# Nanobody variants against an MmcQ/YjbR family DNA-binding protein

The starting design was a nanobody (VHH) that sat against its target, an MmcQ/YjbR family DNA-binding protein from Pseudomonadota, using all three CDR loops and part of its framework. Every structure and effect on binding described here was computed, and none was measured experimentally.

Target sequence: MDEPALRDCALAWPGVSAEIKWQDDLVFSVDAKMFCVLSVRGPQAGRVSFKVDDHRFLELTGQPGFAPAPYLARARWVQVSAPDALPGEQLRMFVRRSYELVRGKLSKRRQRELID

Starting nanobody: QVQLQESGGGLVQPGGSLRLSCAASGFNFSDSFLYWVRQAPEKGLEWVSTIIPEKDRTYYADSVKGRFTVSRDNAKNTLYLQMNSLKPEDAAQYYCAKTGDDDDEPKRIYRGQGTQVTVSS

This is the structural model for those sequences.
Amino acid sequence: MDEPALRDCALAWPGVSAEIKWQDDLVFSVDAKMFCVLSVRGPQAGRVSFKVDDHRFLELTGQPGFAPAPYLARARWVQVSAPDALPGEQLRMFVRRSYELVRGKLSKRRQRELID
Amino acid sequence: QVQLQESGGGLVQPGGSLRLSCAASGFNFSDSFLYWVRQAPEKGLEWVSTIIPEKDRTYYADSVKGRFTVSRDNAKNTLYLQMNSLKPEDAAQYYCAKTGDDDDEPKRIYRGQGTQVTVSS
């Protein structure tokens, strides 16, 4: 899955916006809370980062191609170095789960408004 | 107050080794997610390595895997980076770093003054 496919997928979800931050990163957010970062230039270009469930963090970061996202390990974010090498729909499933985790920390009223 | 102080940089030849140290204070060192990052003159900040509190698991950028080793001594509140098989592209200012305690978003990054690594014949 590439940048256009990620935009098409994630921007269809309720409350999602996307913008370039820090000059180098395309950041997807739900209600201004980020859930996915795609690095579009610089030494990290092509890498994608997202939040994972707490119980999956050590499992995923023990696999080739996965690492704690720079500066976001405490928040249980992982970075995938070669997202195009992931099987089938796997990247979409990770990014969707990250969106759900971040959405779940919004107010209960807001969560109800964003259910699709 | 968070304080981090890097040391151990210097001039080495290609293929040489250096060990960097980071003396830390002002936070719970053993529970912290700690990072080594570097900055070359014409480049942005580059992540090098992470050590996490869960079993002191370690992670490395592809460019340094197999050559660099991060570790820490919780009794001395000191983080280390052992750098072997150094290459000219490893020349940079090296910083140890931690993030703030907020779990939800990237926030403040604390780092020291850095220590310079120069690789030349």

Numbering runs sequentially along each chain and follows no antibody scheme. The nanobody's Tyr35, Val37, Thr99 and Ile109 gathered around target Tyr71, while its Trp47 lay against neighbouring Pro70. Phe33 in CDR1 covered target Ala73 and Arg74. CDR2 met target Leu58, Thr61, Pro68 and Arg76, and CDR3 extended to target Trp22, Met34 and Lys105.

Each design was compared with the parent sequence, meaning the best one up to that point.

## CDR1 and CDR3 around target Tyr71, Arg74 and Trp22

The first design combined Phe33→Trp in CDR1 with Asp101→Tyr in CDR3. Both original residues touched target Arg74, and Phe33 also met target Ala73. The pair was predicted to bind worse. No reliable placement on the target emerged, so crowding near Arg74 is only a possibility, and neither change can be blamed alone.

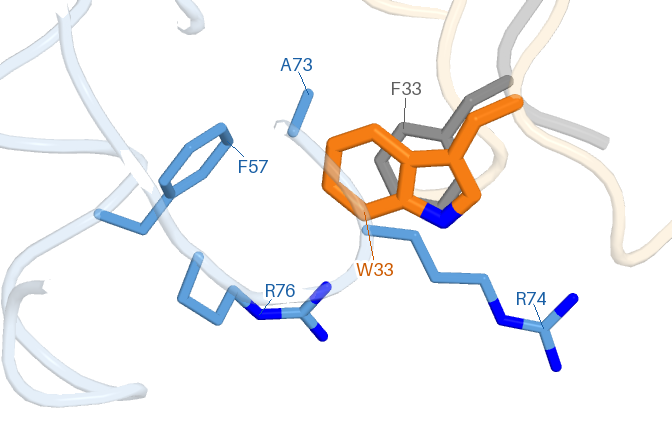
Phe33→Trp near target Phe57, Ala73, Arg74 and Arg76, with the old side chain gray, the new one orange and target residues blue. Throughout, dashed lines are the polar contacts of just the one model drawn; only those that persist from model to model count as bonds in the text.

Pro106→Arg replaced a CDR3 proline that rested against target Trp22 and Met34. Predicted binding was about the same, and the parent sequence was kept. The arginine found no lasting partner, which suggests that the proline's contacts contributed little in this setting.

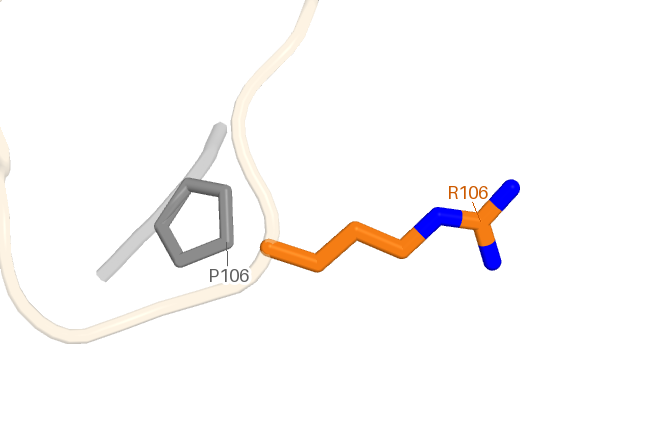
Pro106→Arg, with the old binder laid onto the new pose and no target residue close enough to be drawn.

In CDR1, Tyr35→Trp enlarged a ring that lay against target Tyr71. This design was predicted to bind worse. Its position on the target was uncertain, but the indole may have fitted poorly among the side chains already surrounding Tyr71.

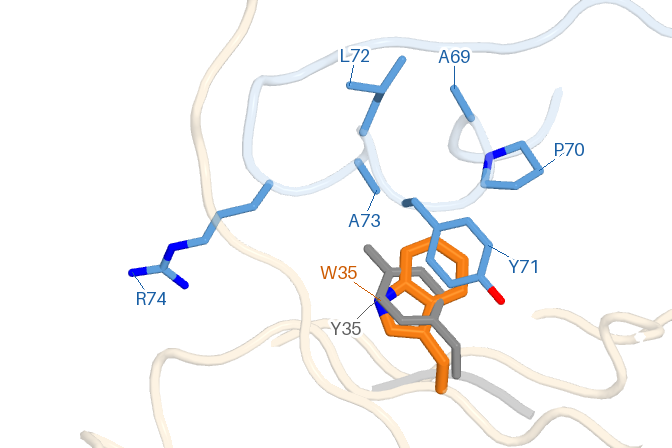
Tyr35→Trp beside the target stretch from Ala69 to Arg74.

Thr99→Asp, at the start of CDR3, altered another neighbour of target Tyr71. The design was predicted to bind better and became the parent sequence. Asp99 kept the Tyr71 contact and added a hydrogen bond to the backbone of target Arg74. Nanobody Tyr35 gained contact with target Pro70 and a hydrogen bond to the Tyr71 backbone. In the framework, Glu46 reached target Pro43, while Asp62 lost its salt bridge to target Arg47. A compact carboxylate probably suited this site because it could accept a backbone hydrogen bond beside a positive residue.

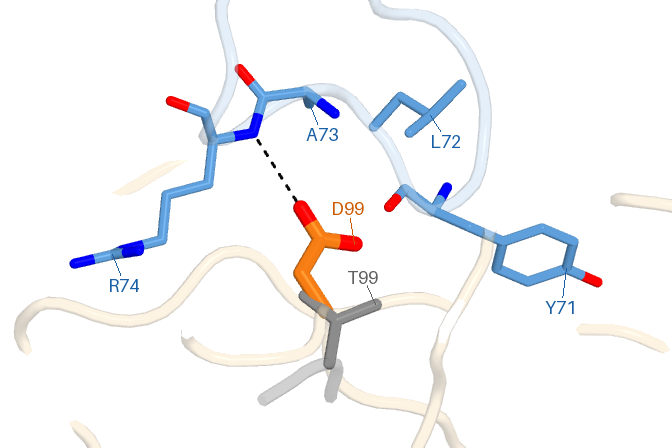
Thr99→Asp with target Tyr71, Leu72, Ala73 and Arg74.

Next came Phe33→Tyr together with Asp102→Glu. In the parent sequence, Phe33 touched target Phe57, Ala73 and Arg74, whereas Asp102 only grazed Arg74. This combination was predicted to bind better, and both changes were carried forward. Tyr33 stayed against Ala73 and Arg74 and formed a hydrogen bond to target Arg76. Glu102 merely brushed target Ala75, and nanobody Lys107 lost contacts with target Trp22 and Asp25. The added hydroxyl is a plausible explanation, although its effect was not isolated.

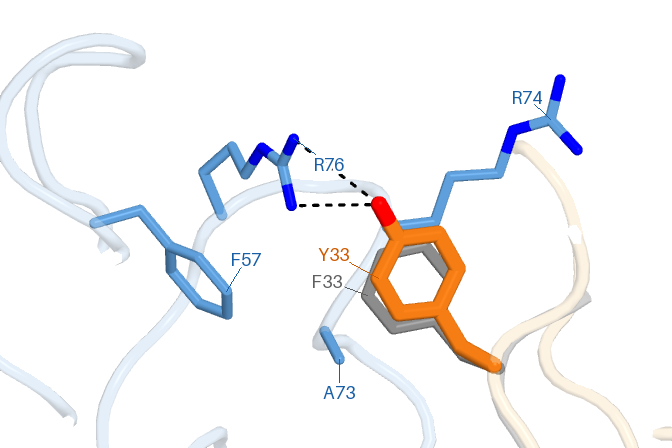
Phe33→Tyr with target Phe57, Ala73, Arg74 and Arg76.

## CDR2 and CDR1 along target Leu58, Thr61 and Pro68

Arg57→Phe and Tyr59→Thr were made together in CDR2. Arg57 had lain along target Leu58 and hydrogen-bonded to its backbone. Tyr59 had hydrogen-bonded to target Thr61 while covering that residue, Ala67 and Pro68. The result was predicted to bind far worse, and no dependable complex could be modelled. Losing both the arginine's hydrogen-bond donors and the tyrosine's long, flat side chain probably removed much of this loop's hold.

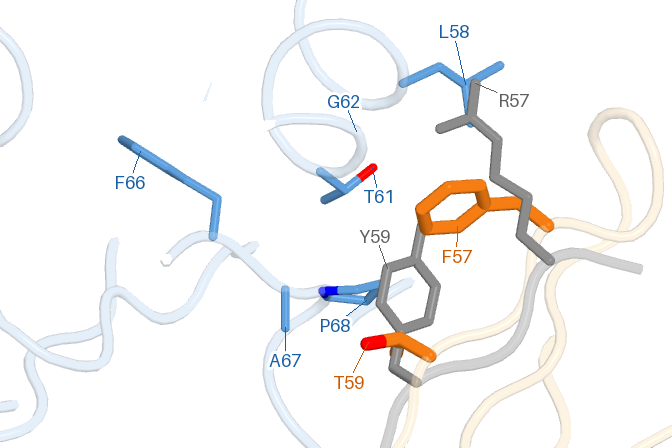
Tyr59→Thr and Arg57→Phe near target Leu58, Thr61, Ala67 and Pro68.

Another design paired Tyr33→Asp with Arg57→Trp, replacing the ring that met target Ala73, Arg74 and Arg76 and the arginine on target Leu58. It was predicted to bind far worse than the parent sequence. Its binding geometry remained unresolved. Aspartate offers little packing surface and tryptophan lacks arginine's flexibility and charge, so either change may have contributed.

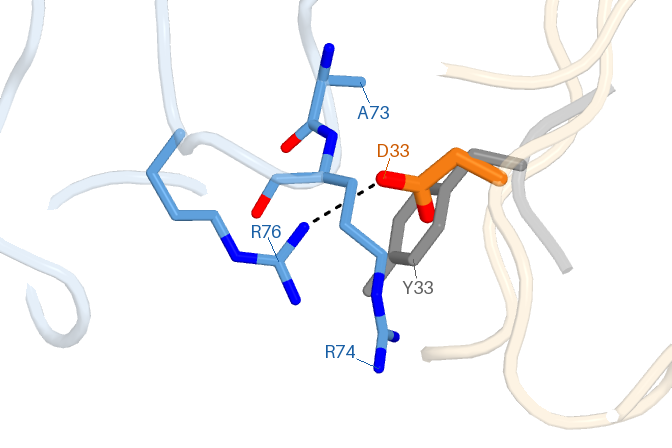
Tyr33→Asp with target Ala73, Arg74 and Arg76.

Tyr33→His and Tyr59→Asn put smaller polar residues in place of the tyrosines facing the target's Ala73 and Thr61 regions, respectively. Binding was predicted to be far worse. His33 still touched target Ala73 and Arg74, but hydrogen-bonded to the Arg74 backbone instead of Arg76. Asn59 left Thr61, stayed against target Ala67 and bonded to target Gln79 and the Pro68 backbone. Nanobody Tyr35 and Asp99 lost hydrogen bonds to the backbone of target Ala73 and Arg74. The new polar contacts apparently could not replace what the tyrosines jointly provided.

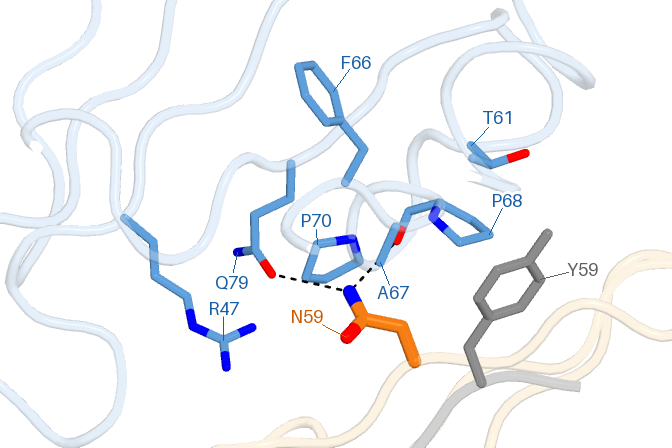
Tyr59→Asn among target residues including Thr61, Ala67, Pro68 and Gln79.

Ile52→Ser shortened a CDR2 side chain that made only glancing contact with target Phe57, Leu58 and Pro68. The serine design was predicted to bind worse. Ser52 had no persistent target contact, and its neighbours rearranged. Nanobody Tyr33 exchanged target Arg74 and Arg76 for Phe57 and Pro68, Glu54 lost its packing against target Leu58, and Arg57 gained a hydrogen bond to target Thr61. The isoleucine may therefore have acted as a hydrophobic support that positioned other side chains.

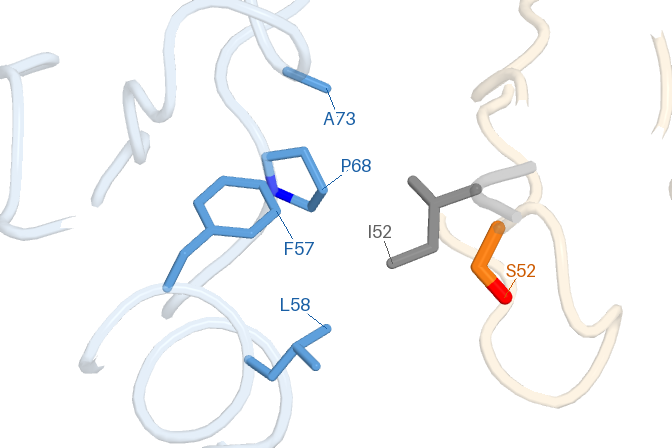
Ile52→Ser with target Phe57, Leu58, Pro68 and Ala73.

## CDR3 beside target Arg74 and Ala75

Asp103→Asn removed the charge from a residue that skimmed target Ala75. Predicted binding was essentially unchanged, and the change was not kept. Asn103 remained at the fringe of Ala75, while nanobody Asp104 gained a salt bridge to target Lys51 and contact with target Lys105. Neither short side chain at position 103 appeared to engage the target much.

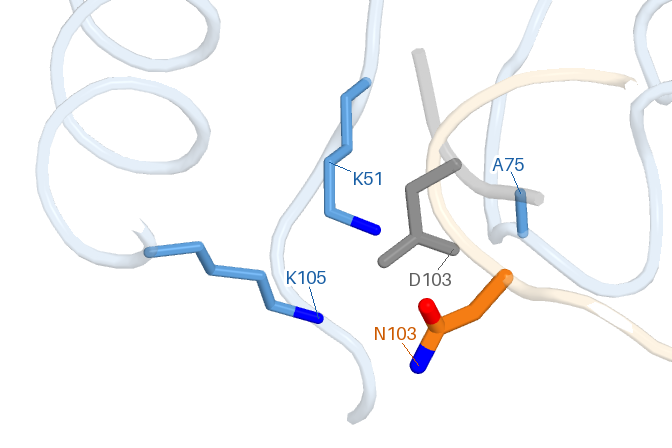
Asp103→Asn with target Lys51, Ala75 and Lys105.

Asp99→Phe put an aromatic ring where the aspartate had touched target Tyr71 and bonded to the backbone of target Arg74. This design was predicted to bind far worse and could not be placed with confidence. Phenylalanine cannot make that hydrogen bond, and it was probably too bulky for a site that had accommodated threonine and aspartate.

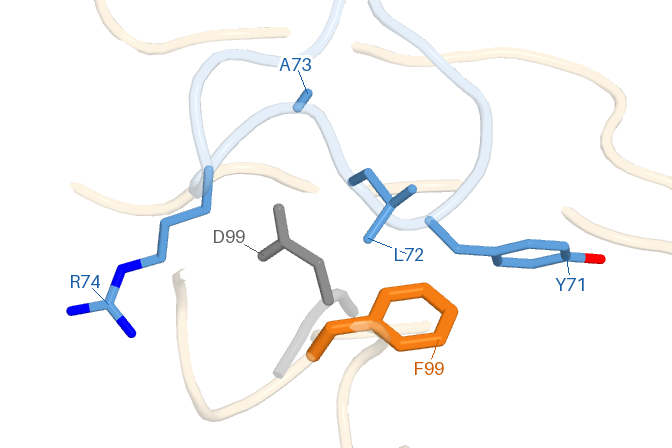
Asp99→Phe with target Tyr71, Leu72, Ala73 and Arg74.

Asp104→Gly removed a side chain that, in this parent sequence, only brushed target Lys33 and Met34. The design was predicted to bind about as well and was not adopted. Gly104 made faint contact with target Met34, Ala75 and Trp77, and there had seemingly been little to lose.

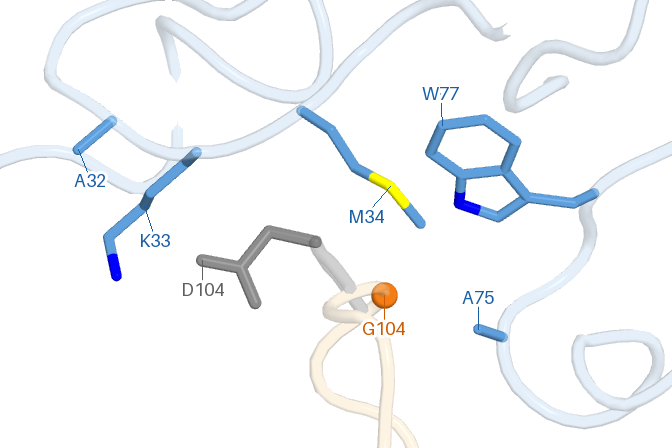
Asp104→Gly near target Lys33, Met34, Ala75 and Trp77.

Glu102→Asn altered a residue at the very edge of target Ala75. It made no appreciable difference to predicted binding, so Glu102 stayed. Asn102 had no stable partner, although nanobody Lys107 recovered its contacts with target Trp22 and Asp25 and also reached target Tyr71. Position 102 seemed tolerant, which indirectly suggests that Tyr33 mattered more when it arrived with Glu102.

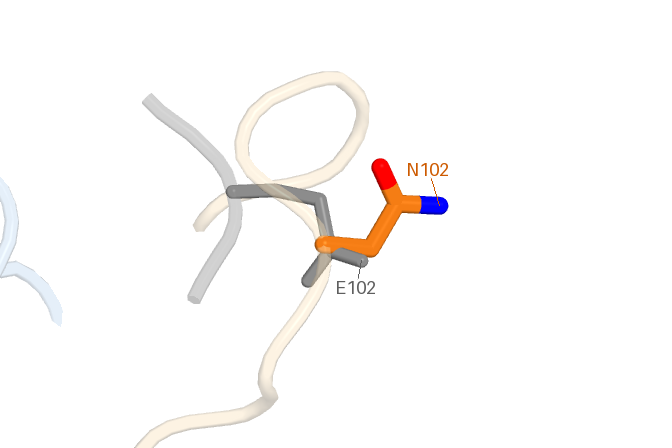
Glu102→Asn, with no target residue near enough to be drawn.

## CDR2 at target Leu58

Arg57→Glu reversed the charge of the residue that lay along target Leu58 and bonded to its backbone. The design was predicted to bind worse. Glu57 made no sustained contact with the target, probably because a carboxylate cannot donate a hydrogen bond to a backbone carbonyl as arginine can.

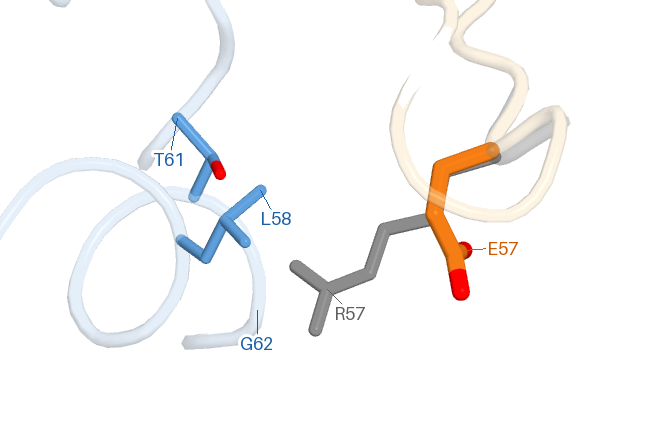
Arg57→Glu with target Leu58, Thr61 and Gly62.

Arg57→Asp placed a shorter acid at the same contact with target Leu58. Here binding was predicted to be far worse than for the parent sequence. Asp57 likewise failed to engage the target. Its shorter reach may have added to the penalty, but the contacts did not explain the gap between the two acids.

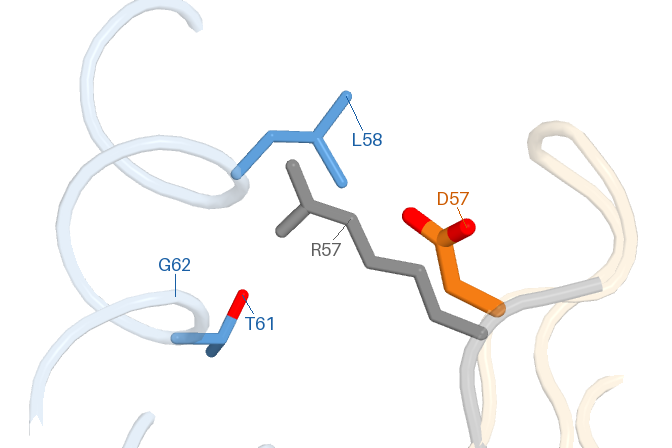
Arg57→Asp with target Leu58, Thr61 and Gly62.

## CDR3 and CDR1 near target Lys51, Tyr71 and Lys33

Asp103→Glu added a methylene group to the CDR3 acid that skimmed target Ala75. This design was predicted to bind far better and became the parent sequence. Glu103 formed a salt bridge with target Lys51, lay against Ala75 and hydrogen-bonded to target Trp77. Since aspartate and asparagine had behaved alike, the extra reach was the likely cause.

The surrounding interface shifted too. Nanobody Asp99 gained a salt bridge to target Arg74, Asp104 bonded to the backbone of target Met34, and Trp47 met target Tyr71. Meanwhile, nanobody Tyr35 lost its contact with target Pro70 and its bond to the Tyr71 backbone, and Tyr59 lost its bond to the side chain of target Thr61.

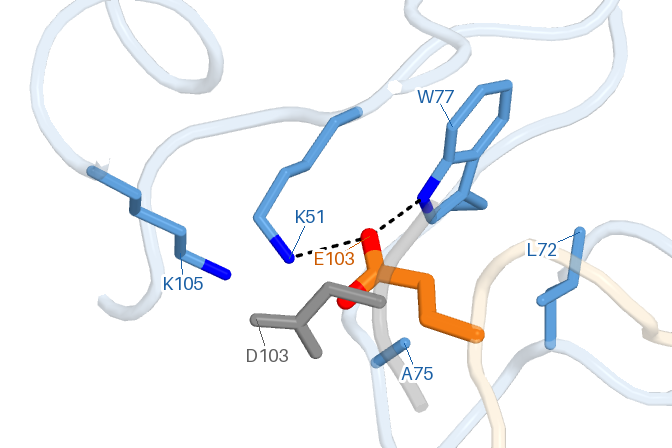
Asp103→Glu near target Lys51, Ala75 and Trp77.

Tyr35→Arg exchanged the CDR1 ring beside target Tyr71 for a flexible, charged side chain. The design was predicted to bind far worse. Arg35 touched target Pro70 and Tyr71, but framework Val37 lost Tyr71 and framework Trp47 lost both. New bonds from nanobody Asp31 to target Arg74 and from Tyr59 to target Thr61 did not compensate. Taken with the tryptophan result, this suggests that the largely hydrophobic cluster depended on a ring of about tyrosine's size.

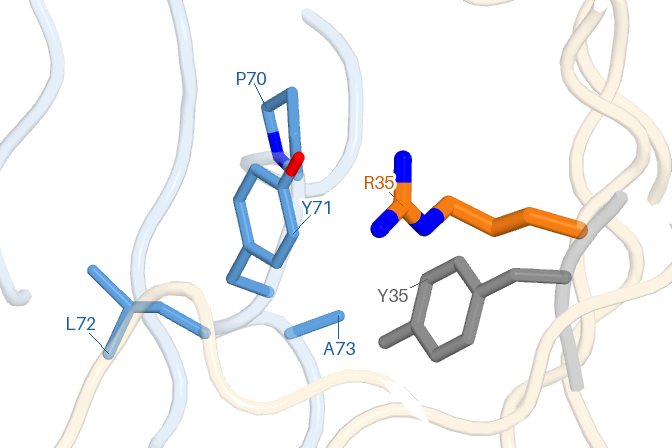
Tyr35→Arg with target Pro70, Tyr71, Leu72 and Ala73.

Asp104→Asn neutralised a CDR3 residue that now rested against target Lys33, formed a salt bridge with it and bonded to the backbone of target Met34. Predicted binding stayed about level, and the parent sequence was retained. Asn104 kept the packing and the backbone bond, so the salt bridge probably added little.

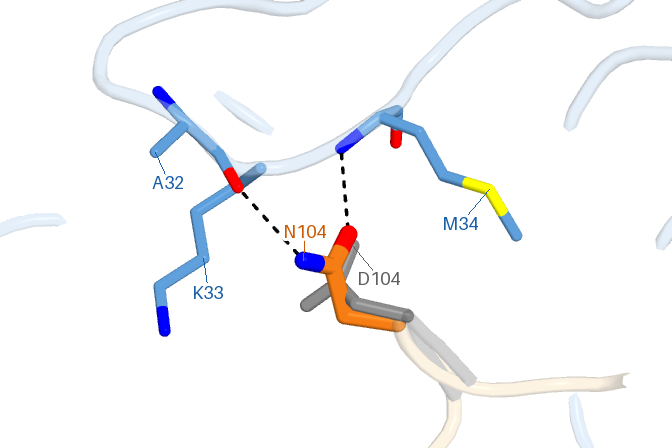
Asp104→Asn with target Ala32, Lys33 and Met34.

## The whole interface

The best design overall carried Phe33→Tyr, Thr99→Asp, Asp102→Glu and Asp103→Glu. It was predicted to bind far better than the starting design, and its interface was modelled with confidence.

Its sequence: QVQLQESGGGLVQPGGSLRLSCAASGFNFSDSYLYWVRQAPEKGLEWVSTIIPEKDRTYYADSVKGRFTVSRDNAKNTLYLQMNSLKPEDAAQYYCAKDGDEEDEPKRIYRGQGTQVTVSS

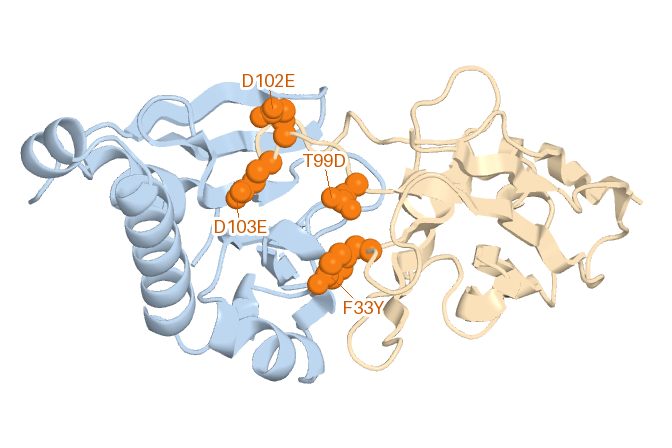
The final complex, with the target pale blue, the nanobody pale orange and the side chains that differ from the start as orange spheres.

In CDR3, the predictions favored acids of particular lengths: a compact Asp99 beside target Arg74, and a longer Glu103 reaching target Lys51 and Trp77. Nanobody positions 102, 104 and 106 tolerated the substitutions tried. Around target Pro70 and Tyr71, the preferred arrangement kept nanobody Tyr35 within the cluster formed by Val37, Trp47 and Ile109, although those three were never varied.

In CDR2, the predictions favored Arg57 as a long hydrogen-bond donor to the backbone of target Leu58, with hydrophobic Ile52 nearby. They also favored nanobody Tyr33 against target Ala73, Arg74 and Arg76, and Tyr59 against target Thr61, Ala67 and Pro68, though both positions were changed only in pairs.

By the same predictions, the nanobody changes to avoid were a bulky ring at 99, tryptophan or arginine at 35, an acid at 57, a small polar residue at 52, and shrinking the tyrosines at 33 and 59 together.